User: The target is a MarR family transcriptional regulator from Aurantimonadaceae.

Target sequence: MIRAATALGRITSRVHKREQGLTSPEFAVLLALGGESAKLTSSDIVELTAMDKTKVSRAVAALDQRGWVMRERATSDRRFEYLTLTEAGGVALGHLMPKIFEAETAVLKGLSEEERNGLEAGLTGLDRAISH

Starting nanobody, numbered sequentially: QVQLVESGGGLVQAGDSLRLSCAASGRTINIYYMGWFRQAPGKERERVASIWIVGGIIDYADSVKGRFTISRDNAKRTLYLQMNTLKPEDTAVYYCAAANIGIWLYWGQGTQVTVSS

Structure prediction before any mutation:
Amino acid sequence: MIRAATALGRITSRVHKREQGLTSPEFAVLLALGGESAKLTSSDIVELTAMDKTKVSRAVAALDQRGWVMRERATSDRRFEYLTLTEAGGVALGHLMPKIFEAETAVLKGLSEEERNGLEAGLTGLDRAISH
Amino acid sequence: QVQLVESGGGLVQAGDSLRLSCAASGRTINIYYMGWFRQAPGKERERVASIWIVGGIIDYADSVKGRFTISRDNAKRTLYLQMNTLKPEDTAVYYCAAANIGIWLYWGQGTQVTVSS
Repeated sequence: MIRAATALGRITSRVHKREQGLTSPEFAVLLALGGESAKLTSSDIVELTAMDKTKVSRAVAALDQRGWVMRERATSDRRFEYLTLTEAGGVALGHLMPKIFEAETAVLKGLSEEERNGLEAGLTGLDRAISH
Repeated sequence: QVQLVESGGGLVQAGDSLRLSCAASGRTINIYYMGWFRQAPGKERERVASIWIVGGIIDYADSVKGRFTISRDNAKRTLYLQMNTLKPEDTAVYYCAAANIGIWLYWGQGTQVTVSS
């Protein structure tokens, strides 16, 4: 199970490394900031990505240096800092995501319909069990 | 665990408009691609429209292009489908869905849209 997930992750990591020179931690942070919640703390990103705080911090710094992430201090608590994508970061992610999805879809075309349905059900069930 | 809940369905006359909403709740696993699907009685489920949350790239089925508009309010975590110039062939159960790893992983329970002539 873990070997298969790692192998799939390497396929998608070739895309973001080739297209933008992003490491996997950098891509994970970029992805988290481009999701449903566009405004996240570092703690939110740690939780979403399951990466340790040091990797998150380094990835944020690298994306900040690219001009793709910006920091914003919370008005309610000055010790609290939010992270968001810049316009350039959003554009970069918008170009990447279709290519990432295409690479993932190409791998999954090698599955039968039964195997794809089983994977969908299994991932939904696993997500539910982990969230408990 | 992510829950998707559709609303806004109903019975309308041909030529009318409806706006569907899909509220997402719970902790999401990297939801970056969402869409609307529909299934008429005796037919296979078909994709109607889809949107990438980042970058806003939108795709429509040919049968609805120019009449339907998909959009998302990220702050409200809500996906919309504005359906204009409705036709009897648009009658179906409409589903909200979210994709991960090239798979439409999360589905709502659906909302009925009925268009009478």

All structures and outcomes here are computed predictions, not laboratory measurements.

What happens with W52D and I101F in the binder?

Expert: This mutant is more likely to bind, by the model, and becomes the working design. In CDR3, I101 meets only target E104, whereas the phenylalanine also reaches L8 and V107. In CDR2, W52 lies against target M97, P98 and F101, while the aspartate just grazes M97. The ring's added hydrophobic contact may outweigh that loss, but the pose also shifts, and neither substitution can be credited alone.

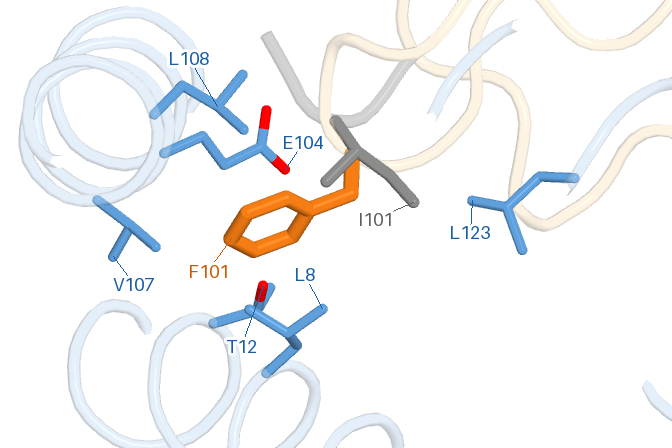
Binder I101F beside target L8, E104 and V107, with the old side chain gray, the new one orange and target residues blue. Dashes in these pictures mark polar contacts in a single prediction; a bond that most other predictions lack is treated as absent in the text.

User: What about binder F101M?

Expert: It is predicted to impair binding. The ring rests on target L8, E104 and V107, and with methionine the model finds no reliable pose. A flexible chain may fill this site less well than a flat ring.

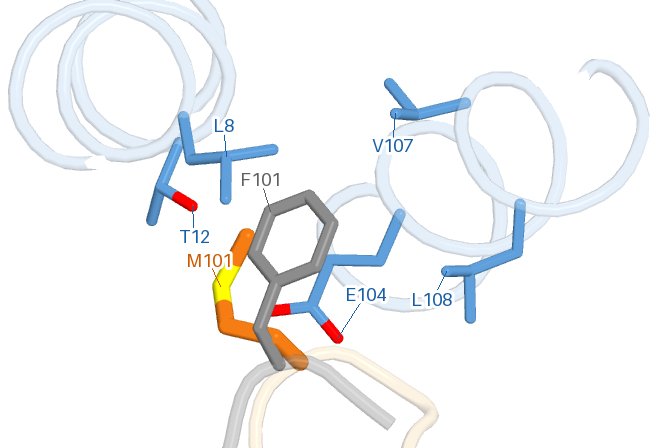
F101M near target L8, E104 and V107.

User: And R27S, in CDR1?

Expert: Predicted binding is about the same, so R27 stays. The arginine hydrogen-bonds to the backbone of target L48, which serine only brushes. That bond appears dispensable.

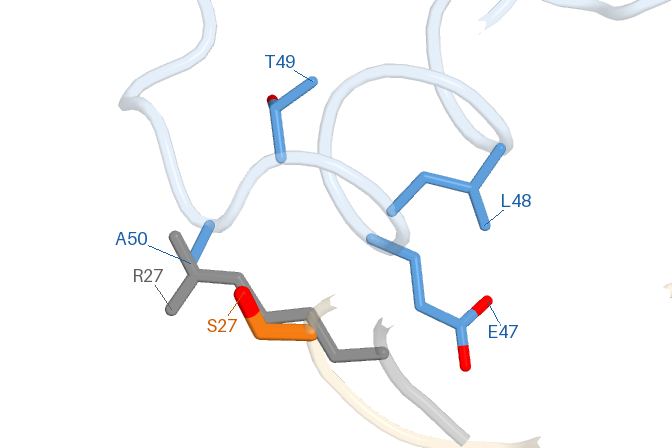
R27S near target L48.

User: What does I53Y do in CDR2?

Expert: The mutant is far less likely to bind, by the model. I53 nestles against target L31, G34, G35 and M97, while tyrosine yields no dependable pose. Glycines let a neighbor come close to the backbone, so there may be no room for a ring.

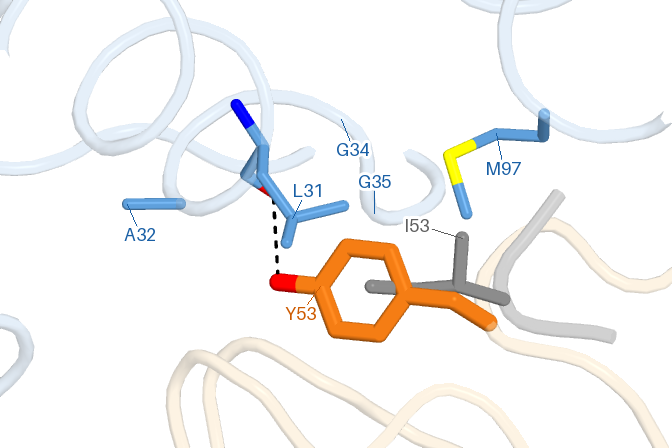
I53Y near target L31, G34, G35 and M97.

User: How about I57P with F101I?

Expert: The pair leaves predicted binding roughly unchanged and is not kept. Proline gives up the CDR2 contacts of I57 with target P98 and F101, and isoleucine at 101 retains only target E104. Binder Y33 gains contact with target M97 and a hydrogen bond to E104, which might compensate.

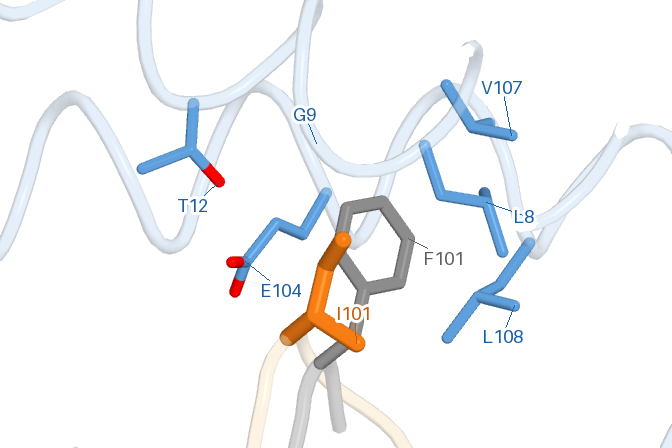
F101I near target L8, E104 and V107.

User: And I29F with F101R?

Expert: Together they are predicted to impair binding. In CDR1, position 29 keeps target A32 and T49 but trades L31 for L48. The arginine only skims target L8, T12 and E104. Its charge may suit this partly hydrophobic site poorly, though either substitution could be responsible.

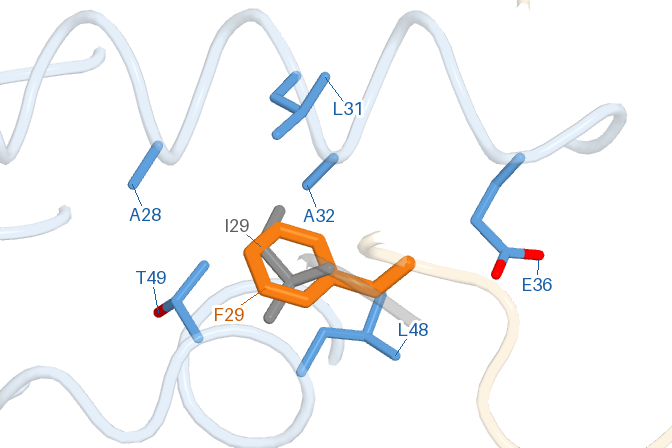
I29F near target L31, A32, L48 and T49.

User: What comes of V54I with G102A?

Expert: The model sees little difference, and the working design stands. In CDR2, isoleucine adds target G34 to the valine's contacts with L93 and M97. Binder position 102, previously in faint contact, forms a backbone hydrogen bond to target E104. Losses elsewhere, including binder I53 against target M97, may offset these gains.

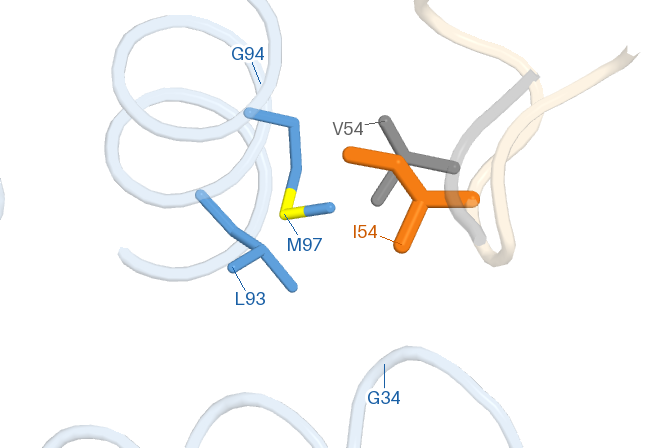
V54I near target G34, L93 and M97.

User: What about I57Y with F101W?

Expert: This mutant is about as likely to bind, by the model, and is not adopted. Tyrosine covers target P98 and F101 as I57 does. Tryptophan keeps target L8, E104 and V107 and adds I11, so a larger ring seems to fit without a clear benefit.

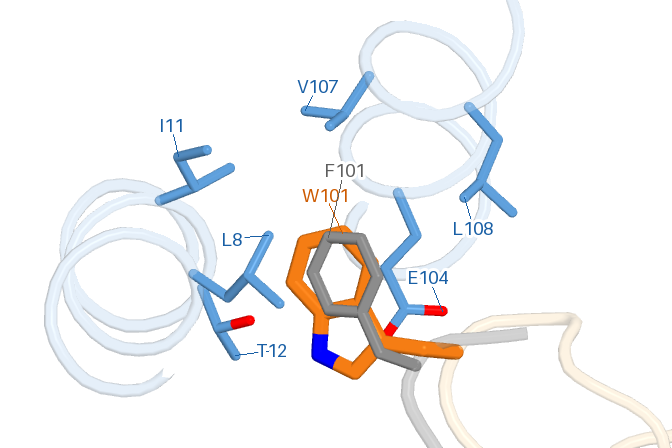
F101W near target L8, I11, E104 and V107.

User: And R27T with F101V?

Expert: The predicted effect is impaired binding. No trustworthy pose emerges to replace the one in which R27 bonds to target L48 and the ring meets L8, E104 and V107. Since serine is tolerated at 27, the small valine is the likelier cause, though it is not isolated.

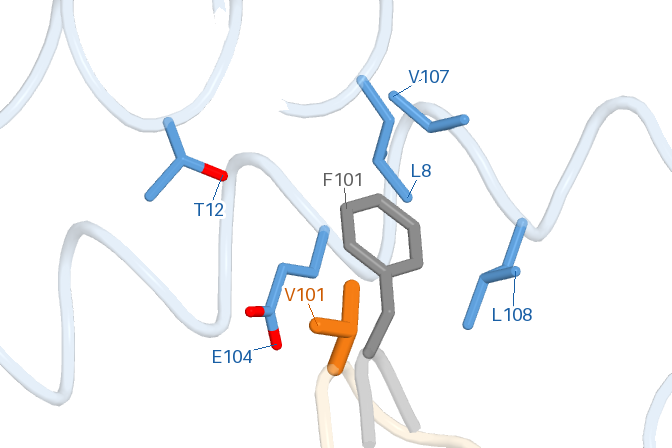
F101V near target L8, E104 and V107.

User: What do G102M and L105I do in CDR3?

Expert: They are predicted to improve binding, and both enter the working design. Methionine rests against target F101, giving hydrophobic contact that glycine cannot, while position 105 stays on target L123. Binder Y33 also gains a hydrogen bond to target E104, and binder F101 reaches L108. The methionine is a plausible contributor, but the two effects cannot be separated.

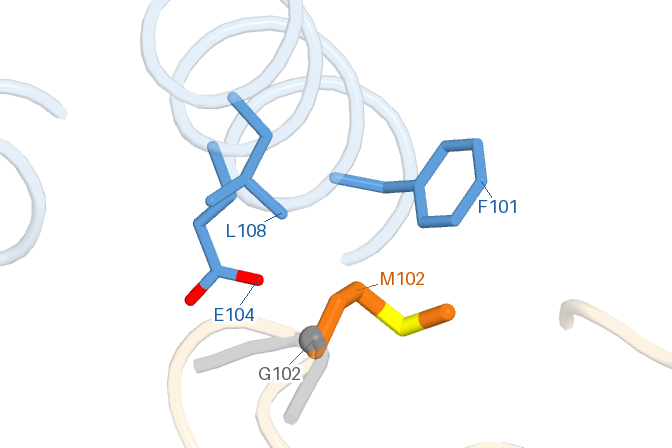
G102M near target F101 and E104.

User: How does R27T fare with D52E?

Expert: By the model, this mutant is less likely to bind. Threonine sits closer to target L48 and A50 than arginine does, and position 52 swaps a faint touch on target M97 for one on F101. The cost may lie elsewhere: binder Y33 loses its bond to target E104, Y32 leaves T12, and I57 leaves F101.

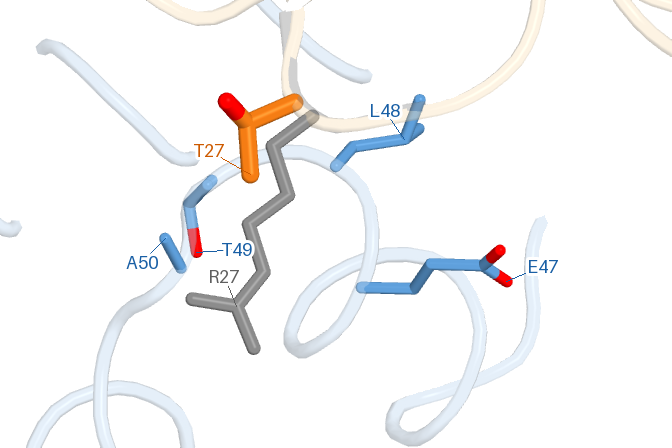
R27T near target L48 and A50.

User: And I103L, in CDR3?

Expert: Binding is predicted to improve, so L103 joins the working design. Both side chains contact target L108, L119 and E120, so the contacts do not explain the gain. Leucine's branching may simply fit better among the target's leucines.

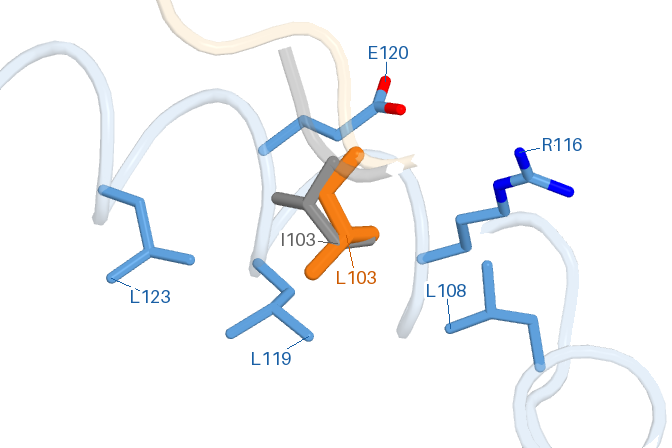
I103L near target L108, L119 and E120.

User: What about V54I by itself?

Expert: It makes no real difference to predicted binding, and V54 remains. Isoleucine again adds target G34 to L93 and M97, but the extra methylene seems to offer little.

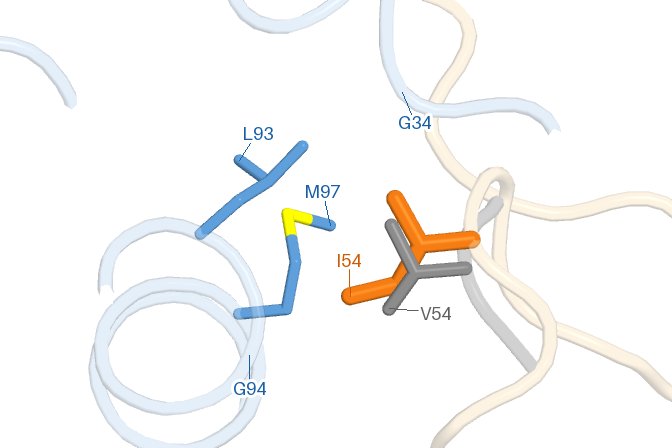
V54I near target G34, L93 and M97.

User: And D52E with W104V?

Expert: The pair is predicted to impair binding severely, and the model cannot place the nanobody with confidence. In the working design, D52 grazes target M97, and W104 in CDR3 makes a backbone hydrogen bond to target E120. Valine could make that bond too, so the contacts leave the result unexplained. Tryptophan may support the loop's shape, but D52E also appears in an earlier unfavorable mutant.

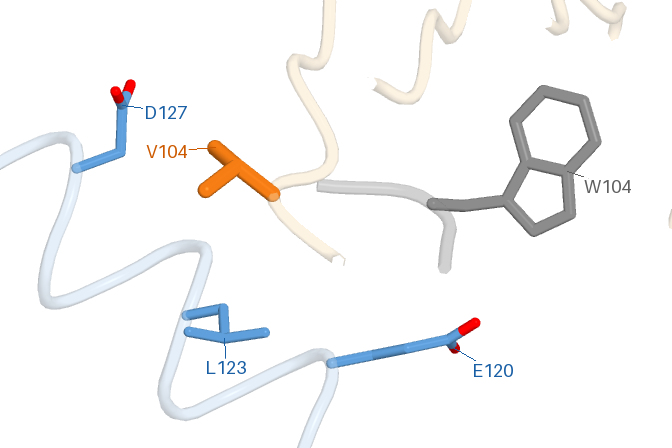
W104V laid onto the earlier design's pose, near target E120, L123 and D127.

User: What happens with R27L and Y32L in CDR1?

Expert: The mutant is more likely to bind, by the model, and both substitutions carry forward. Position 27 only brushes target L48 before and after. L32 keeps the tyrosine's contacts with target L31 and M97 but drops T12 and I100. Meanwhile, binder D52 settles against target M97, and M102 reaches E104. A smaller residue at 32 may let the loops seat better, though neither substitution is tested alone.

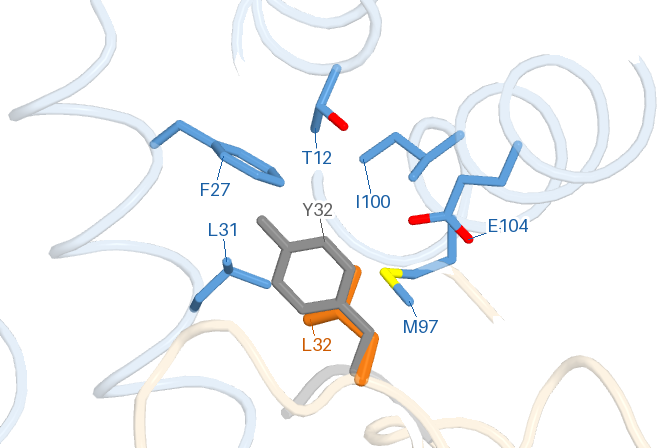
Y32L near target T12, L31, M97 and I100.

User: What about binder F101I by itself?

Expert: Here it is predicted to impair binding. Isoleucine keeps target L8 and E104 but loses I11 and V107, and binder M102 comes off E104. This isolated substitution supports a preference for a ring, although isoleucine is tolerated alongside I57P in an earlier design.

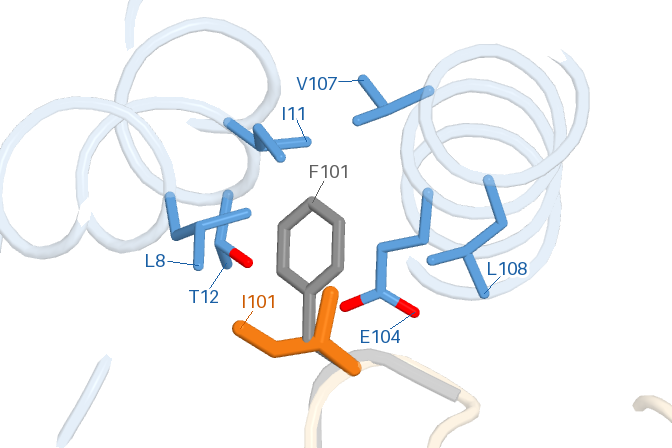
F101I near target L8, I11, E104 and V107.

User: And L103N with I105S?

Expert: This mutant is far less likely to bind, by the model, and has no credible pose. L103 lies against target L108, L119 and E120, and I105 against L123 and T124, with a backbone hydrogen bond to T124. Smaller, polar side chains probably cover this leucine-rich surface poorly.

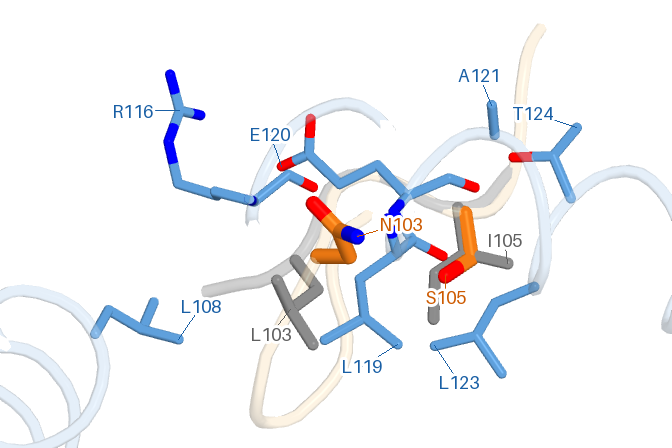
L103N and I105S laid onto the earlier design's pose, near target L108, L119, L123 and T124.

User: How about I53P with M102A?

Expert: Predicted binding is greatly impaired. Proline keeps target M97 but trades G35 for L31. Alanine loses the methionine's contacts with target F101 and E104, making a backbone hydrogen bond to R116 instead. Binder I29 and L32 also leave target L31. Proline may distort CDR2 while alanine uncovers hydrophobic surface, but their shares are unknown.

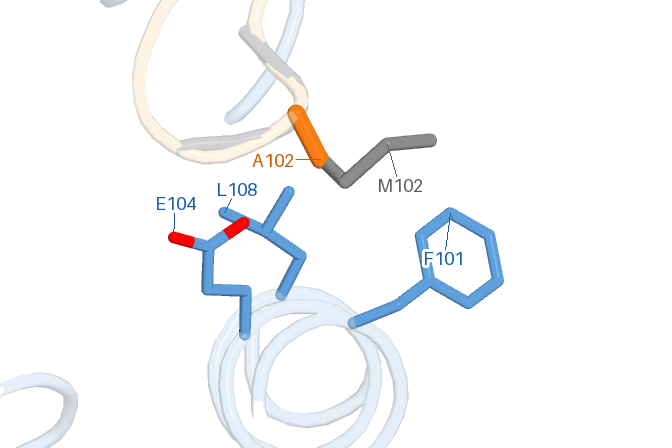
M102A near target F101 and E104.

User: Which design is best overall?

Expert: The working design carrying R27L, Y32L, W52D, I101F, G102M, I103L and L105I. It is far more likely to bind than the starting nanobody, by the model, and its interface is predicted with confidence.

Final sequence: QVQLVESGGGLVQAGDSLRLSCAASGLTINILYMGWFRQAPGKERERVASIDIVGGIIDYADSVKGRFTISRDNAKRTLYLQMNTLKPEDTAVYYCAAANFMLWIYWGQGTQVTVSS

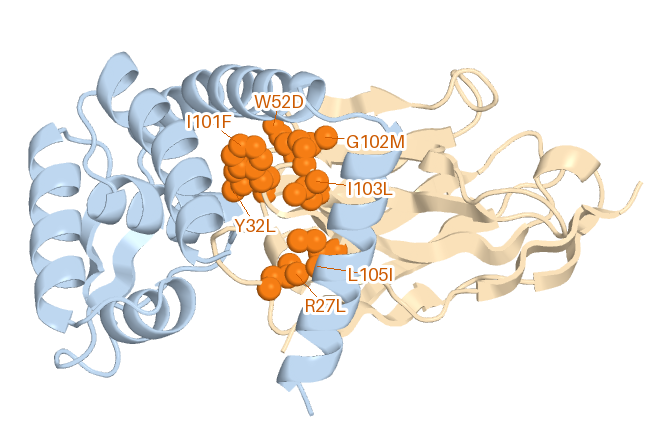
The final complex, with the target pale blue, the binder pale orange and side chains that differ from the start as orange spheres.

User: What does this target want from a binder?

Expert: The predictions favor hydrophobic coverage of its helices, especially by CDR3. That means an aromatic ring at binder 101 against target L8, I11, E104 and V107, leucine at 103 against L108 and L119, and an aliphatic side chain at 105 against L123. Methionine at 102, against target F101, is favored as part of a pair.

Around target L31, G35 and M97, the preferred design uses aliphatic residues at binder 29, 32 and 53. Its polar contacts include binder Y33 with target E104, framework R77 in a salt bridge with E36, and backbone bonds from binder 104 and 105 to E120 and T124, though none is tested alone. Binder 27, 54 and 57 appear more forgiving.

The predictions argue against tyrosine at binder 53 and, in general, non-aromatic replacements at 101. On evidence from paired substitutions only, they also disfavor polar residues at 103 and 105, glutamate at 52, valine at 104, and proline at 53 with alanine at 102.